How do you bind a surface where greasy side chains sit right beside charged ones? A binder has to cover the first kind while finding partners for the second, across both strands and loops. That is the problem posed by our target, the septation regulator SpoVG from Eubacteriales.

Here is the target: MEITNIRIRKLYEESRLKALVSVTLGQELAIHDIKVIQGPQRLFVAMPSRKDENGVFRDIIHPISQQTREQLEEAVLLAYEEEKAANDLLKSNF

And here is our starting point, a helical minibinder of 63 residues: NKKKMKKKEYEEEFKKYLKKLKKASKKEAEKIFDEFLDEFGEEFPELINEFADAFEKKIEAQE

Backbone model:
Amino acid sequence: MEITNIRIRKLYEESRLKALVSVTLGQELAIHDIKVIQGPQRLFVAMPSRKDENGVFRDIIHPISQQTREQLEEAVLLAYEEEKAANDLLKSNF
Amino acid sequence: NKKKMKKKEYEEEFKKYLKKLKKASKKEAEKIFDEFLDEFGEEFPELINEFADAFEKKIEAQE
Repeated sequence: MEITNIRIRKLYEESRLKALVSVTLGQELAIHDIKVIQGPQRLFVAMPSRKDENGVFRDIIHPISQQTREQLEEAVLLAYEEEKAANDLLKSNF
Repeated sequence: NKKKMKKKEYEEEFKKYLKKLKKASKKEAEKIFDEFLDEFGEEFPELINEFADAFEKKIEAQE
């Protein structure tokens, strides 16, 4: 399954939560509420979750294979960096 | 720097962080998130994902 679109829905500037992201798989499935988070040494990607009947949040969608996990994370982080760079450029006087 | 904690100890610490987060203001929540990420790092990704979702809901609230 191929990632066919990535959209940065919201950028945060003063938070370890950096972005809300949507991706499209195979031009047929959209995943919303993916998060970019600043960990202690790197950015990483958190999948959307929901509260179960015991009040515990669990991922409702996630990559199963390591290859897919790495591809998804790399693609999302690249899209985030591009959007942030574009946004930072717009904020500068030049 | 420290020896790994047992899983039960991680779950107890996670619950303490969640309780602190639920009581926090938005600004306090940012500090709590920083501390949580520094302590847990990448060691328990399912716990990190759960905490990040709770954090996102806290900062998106109308407070």

Every structure and binding effect you will meet is computed, not measured at the bench. Each trial makes one or more swaps in the best binder so far, which I call the current lead.

## Trial 1: Glu50→Leu

We begin in the binder's third helix, where Glu50 lies against target Phe57 and hydrogen-bonds to its backbone. With leucine here, predicted affinity stays about level. Leu50 touches target Ser49, Arg50 and Phe57, so broader packing may just offset the lost bond. We keep the starting design.

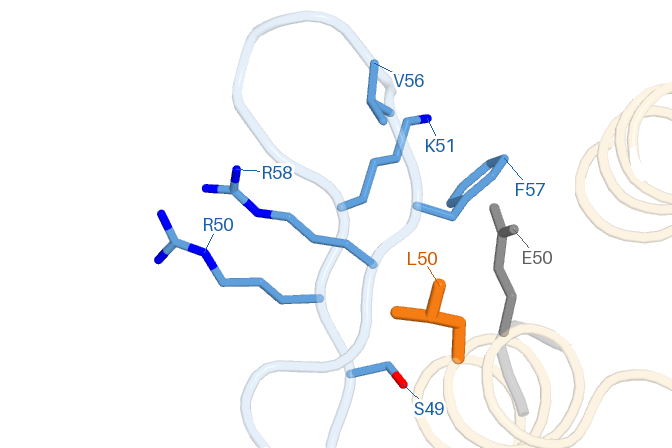
Glu50→Leu near target Ser49, Arg50 and Phe57, with the old side chain gray, the new one orange and target residues blue. Dashes in these pictures mark polar contacts in a single prediction; some don't hold up in repeat predictions, and the text doesn't count them.

## Trial 2: Glu30→Lys

Glu30, in the second helix, touches and hydrogen-bonds to target Ser15. From what the model says, reversing its charge likely enhances binding. Lys30 meets target Glu14 and bonds to its backbone, and a positive charge probably suits that acidic neighbour. This becomes the current lead.

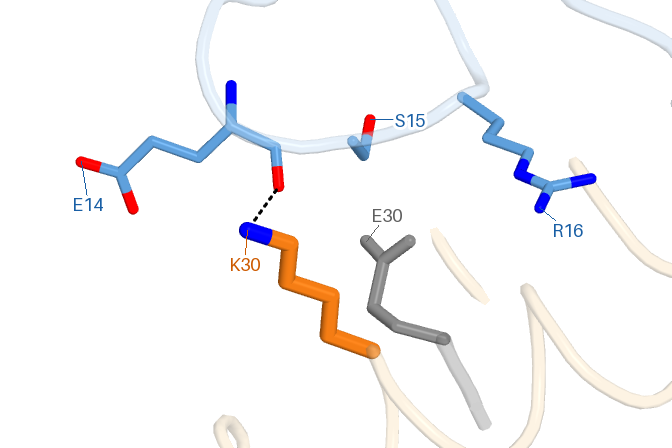
Glu30→Lys beside target Glu14, Ser15 and Arg16.

## Trial 3: Glu46→Pro/Asn49→His

In the third helix, Glu46 touches target Phe57 and Arg58, close to the like-charged Asp59. Binder Asn49 hydrogen-bonds to target Lys35 and the backbone of Asp33, Ala46 and Met47. After both swaps the modelled interface is plausibly more stable, and we carry them forward.

Pro46 keeps the packing and a backbone bond to target Ser49, without the repulsion. His49 retains the bonds to target Asp33 and Lys35 and also reaches Pro48. Either swap could explain the gain.

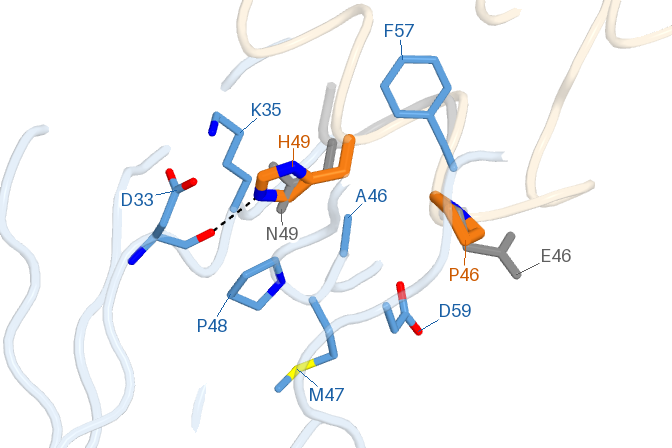
Glu46→Pro/Asn49→His among target Asp33, Lys35, Pro48, Phe57 and Asp59.

## Trial 4: Leu37→Gln/Asp38→Ser

In the second helix, Leu37 rests on target Arg16 and Ile37, while binder Asp38 forms a salt bridge with that arginine. The predicted outcome against the current lead is a large loss. The model cannot place this variant reliably, perhaps because it gives up both a hydrophobic contact and a charge pair.

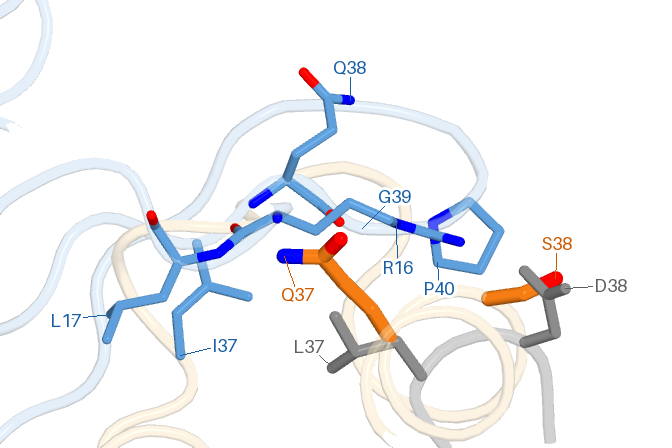
Leu37→Gln/Asp38→Ser laid onto the earlier design's pose, near target Arg16 and Ile37.

## Trial 5: Ala52→His

Now we enlarge Ala52, which sits on the third helix against target Lys35. The computed result is a steep decline in binding. No trustworthy arrangement emerges, and my inference is that a ring will not fit where a methyl group does.

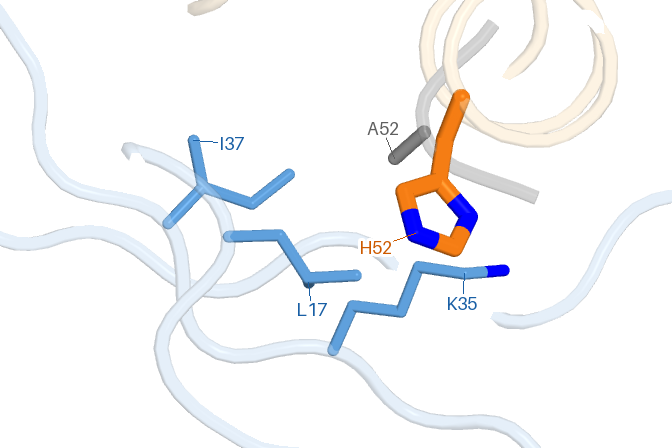
Ala52→His near target Leu17, Lys35 and Ile37.

## Trial 6: Glu50→Ala

In the current lead, Glu50 simply leans on target Phe57. With alanine, predicted affinity improves, and we keep the swap. Ala50 touches the same ring, so the contacts do not explain the gain. Alanine's strong preference for helices may contribute, more so than leucine's did in the earlier design.

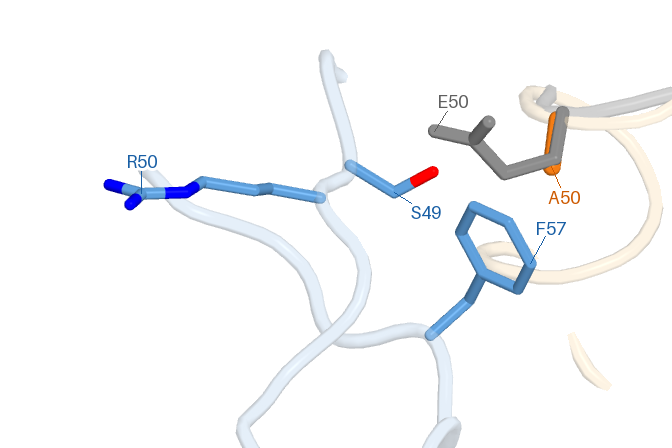
Glu50→Ala beside target Ser49, Arg50 and Phe57.

## Trial 7: Glu11→Trp/Glu42→Leu

Glu11, in the first helix, grazes target Val56. Glu42, in a binder loop, lies against target Arg42 and Phe44 and pairs with the arginine's charge. The model says these swaps likely diminish binding. Trp11 reaches target Gly55 and Phe57, while Leu42 keeps the packing but loses the salt bridge. That loss may matter, though we cannot separate the two swaps.

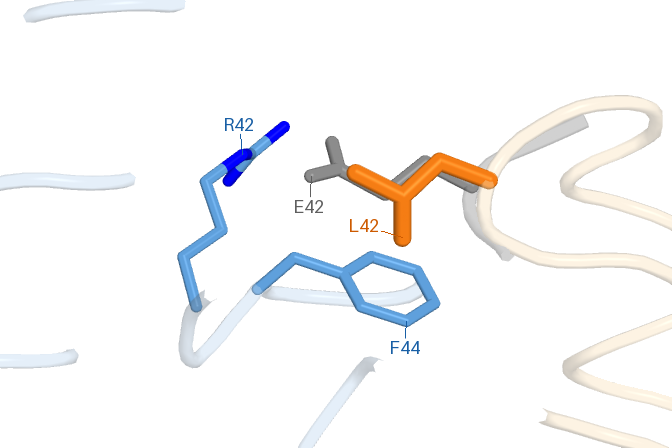
Glu42→Leu beside target Arg42 and Phe44.

## Trial 8: Pro46→Ala/Ala52→Asp

Pro46 contacts target Ser49, Phe57 and Arg58, and binder Ala52 meets target Lys35. After these swaps the predicted interface is plausibly far less stable, with no dependable binding geometry. You might expect aspartate to welcome a lysine, but burying a charge in a tight spot is costly. Losing the proline may also hurt.

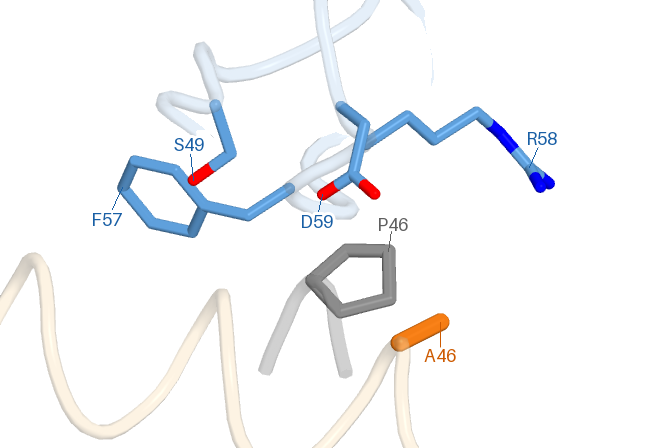
Pro46→Ala near target Ser49, Phe57, Arg58 and Asp59.

## Trial 9: Phe33→Leu

Phe33, on the second helix, covers target Arg16 and Leu17. The computed outcome for leucine, compared with the current lead, is a wash. Leu33 covers the same pair, suggesting that the aromatic ring is dispensable. Phenylalanine stays.

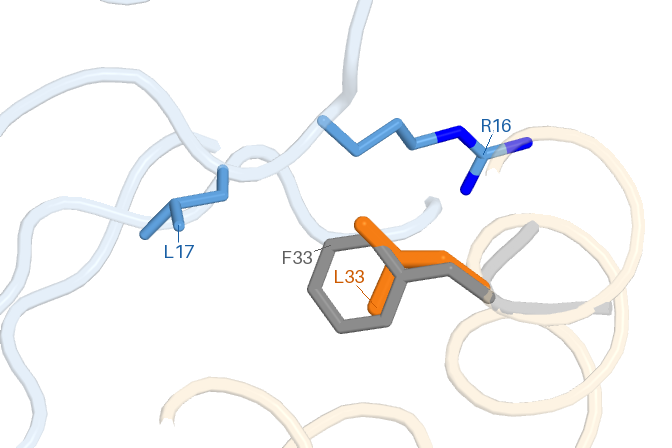
Phe33→Leu against target Arg16 and Leu17.

## Trial 10: Phe33→Leu/Glu56→Lys

We repeat that swap and also reverse the charge of Glu56, a third-helix residue that pairs with target Lys10, hydrogen-bonds to Tyr12 and touches Leu17. The result is a sharp decline in predicted binding, and the binder's placement becomes uncertain. Since Leu33 alone is tolerated, suspicion falls on Lys56, which probably repels target Lys10.

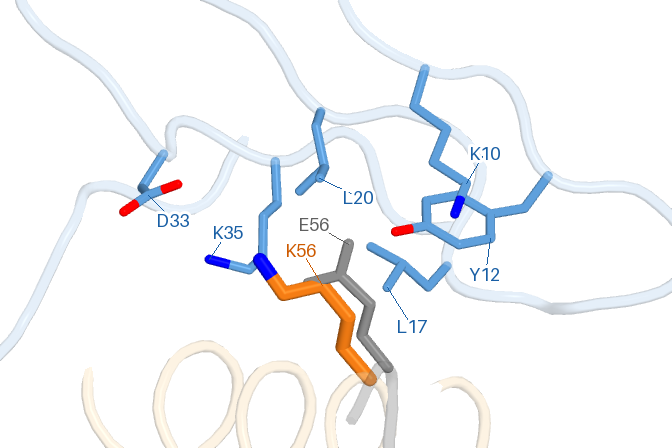
Glu56→Lys near target Lys10, Tyr12, Leu17 and Lys35.

## Trial 11: Glu11→Asp

Here we shorten Glu11, which only brushes target Val56. Predicted affinity falls below that of the current lead. Asp11 makes no lasting contact, but so small a change hardly explains the drop. Aspartate's poorer fit in helices might.

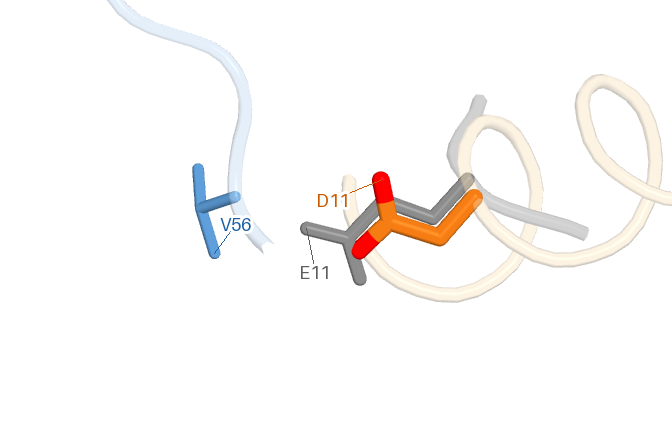
Glu11→Asp near target Val56.

## Trial 12: Leu37→Phe

What about a larger hydrophobic group where Leu37 meets target Arg16 and Ile37? According to the model, it likely diminishes binding greatly. Phe37 keeps target Arg16 but leaves Ile37 for Gly39, Pro40 and Phe44. The salt bridge to Arg16 also passes from binder Asp38 to Asp34, so the ring seems to push the interface out of register.

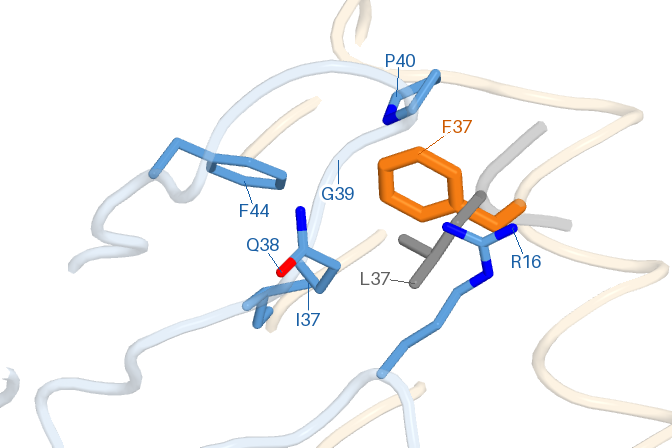
Leu37→Phe among target Arg16, Ile37, Gly39, Pro40 and Phe44.

## Trial 13: Leu37→Val/Glu42→Gly

Now we trim two side chains: Leu37, on target Arg16 and Ile37, and Glu42, on target Arg42 and Phe44. The modelled interface is plausibly less stable. Val37 keeps both partners, whereas Gly42 lets go of the target. The lost loop contacts are a reasonable explanation, although valine may contribute.

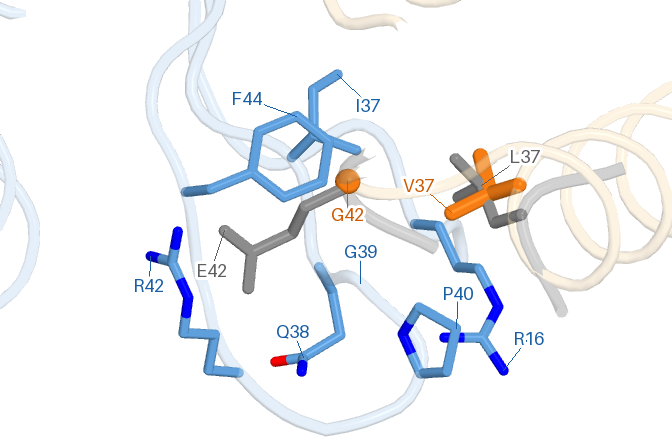
Leu37→Val/Glu42→Gly near target Arg16, Ile37, Arg42 and Phe44.

## Trial 14: Leu37→Arg/Glu42→Asp

At the same positions, we put a charge where leucine meets target Arg16 and Ile37, and shorten the acid paired with target Arg42. Against the current lead, the predicted outcome is a heavy loss. There is no convincing complex to inspect, but repulsion between Arg37 and target Arg16 is a possible cause.

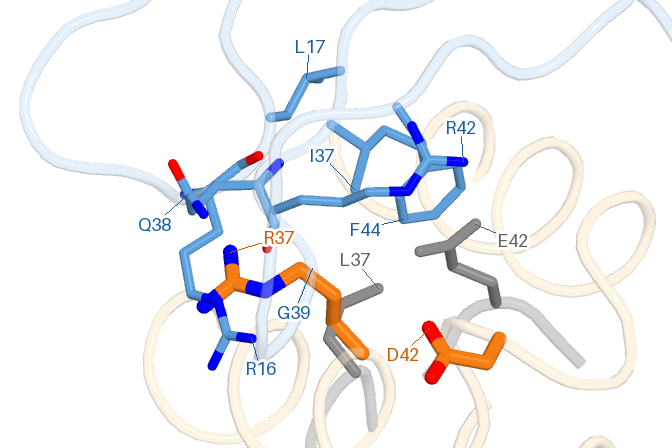
Leu37→Arg/Glu42→Asp laid onto the earlier design's pose, near target Arg16, Ile37 and Arg42.

## Trial 15: Glu42→Tyr/Asp53→Thr/Glu56→Asp

We change three acids, each in a salt bridge: Glu42 with target Arg42, Asp53 with target Lys35, and Glu56 with target Lys10. Asp53 also sits near the target's acidic Asp33. The computed result is an improvement in binding, and all three swaps go forward.

Tyr42 spreads over target Gly39, Pro40, Arg42 and Phe44, and bonds to the backbone of Gln41 and Arg42. Thr53 hydrogen-bonds to target Lys35, and binder Asp56 keeps the glutamate's partners. Broader packing or relief of repulsion could be at work, but this trial cannot tell us which.

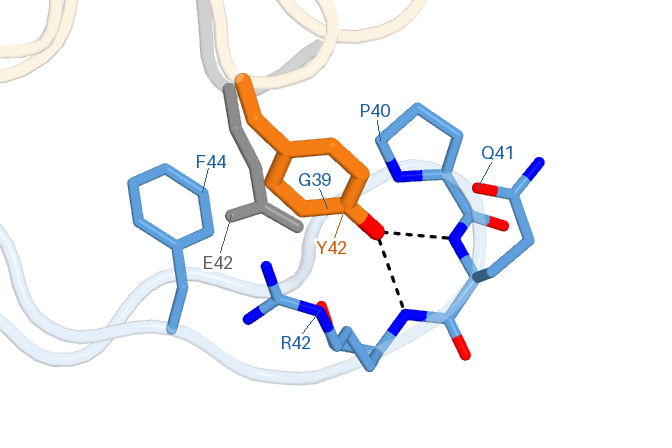
Glu42→Tyr beside target Gly39, Pro40, Gln41, Arg42 and Phe44.

## Trial 16: Tyr42→Glu

Next we restore glutamate in place of the tyrosine lying along that target loop. Predicted affinity shows no real departure from the current lead. Glu42 touches target Phe44 and regains its salt bridge with Arg42, apparently a fair exchange for the ring's contacts. The previous gain therefore probably comes from Thr53, Asp56 or both. Tyrosine stays.

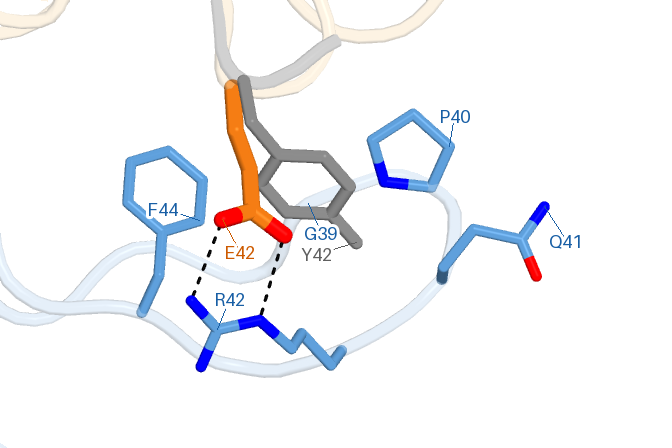
Tyr42→Glu beside target Pro40, Arg42 and Phe44.

## Trial 17: Lys2→Asn/Glu63→Gln

Lys2 and Glu63 lie at the binder's ends, with no persistent target contact. The model says these swaps likely have no effect on binding. The new residues stay clear of the target too, which presumably explains it, and we leave them out.

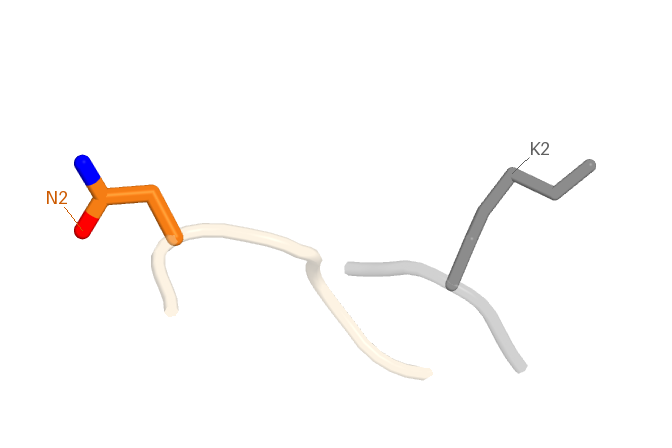
Lys2→Asn, with the old binder laid onto the new pose and no target residue close enough to draw.

## Trial 18: Leu37→Lys/His49→Tyr/Phe55→Tyr

Leu37 rests on target Arg16 and Ile37. Binder His49 hydrogen-bonds to target Asp33, Lys35 and Ser49, and binder Phe55 covers target Ser15 and Leu17. After these swaps the computed interface is plausibly much less stable, and the model settles on no reliable placement. A positive charge beside target Arg16 is again suspect, but either tyrosine could also crowd its site.

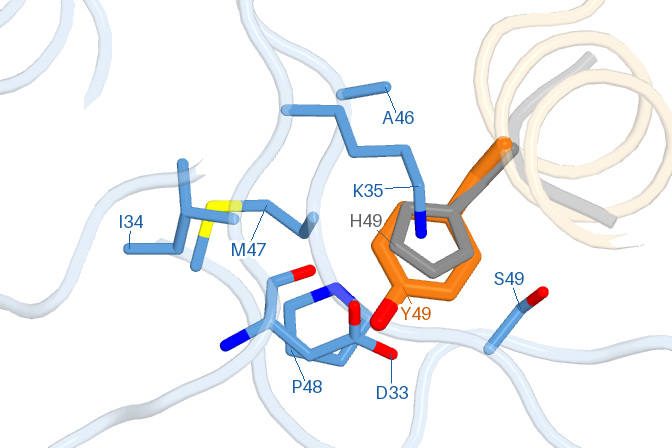
His49→Tyr, with the variant laid onto the earlier design's pose, near target Asp33, Lys35 and Pro48.

## What this target wants

The best design is the one from trial 15, carrying Glu30→Lys/Glu42→Tyr/Glu46→Pro/Asn49→His/Glu50→Ala/Asp53→Thr/Glu56→Asp. It is predicted to bind far better than the start, with a confidently modelled interface.

Here is its sequence: NKKKMKKKEYEEEFKKYLKKLKKASKKEAKKIFDEFLDEFGYEFPPLIHAFATAFDKKIEAQE

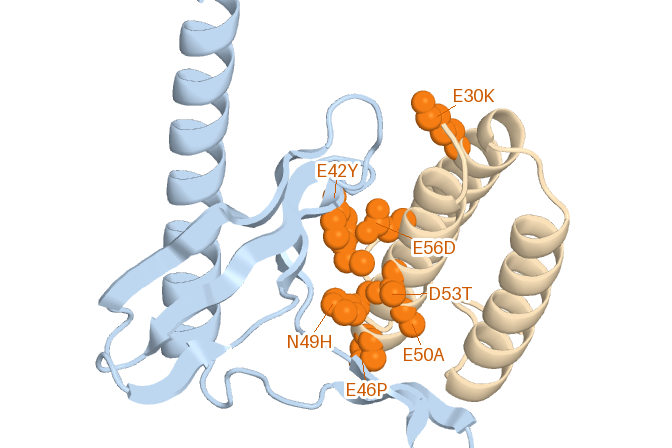
The final complex, with the target pale blue, the binder pale orange and side chains that differ from the start as orange spheres.

So what should you take away? On the binder's second helix, the predictions favor leucine at 37 against target Arg16 and Ile37, with an acid at 38 and either phenylalanine or leucine at 33. They prefer lysine to glutamate at 30, although it has no steady contact in the final complex. At binder position 42, glutamate and tyrosine do equally well, each combining packing with a polar bond to target Arg42.

Along the third helix, they favor alanine at 50 and 52, and an acid at 56 facing target Lys10. Proline at 46, histidine at 49 and threonine at 53 belong to favored combinations that remove acids from beside target Asp59 and Asp33, though none is tested alone.

The predictions argue against phenylalanine at binder position 37, histidine at 52, lysine at 56 and aspartate at 11. With less certainty, because those swaps come in combinations, they also argue against polar or positive side chains at 37, an acid at 52, and stripping position 42 of its polar contacts.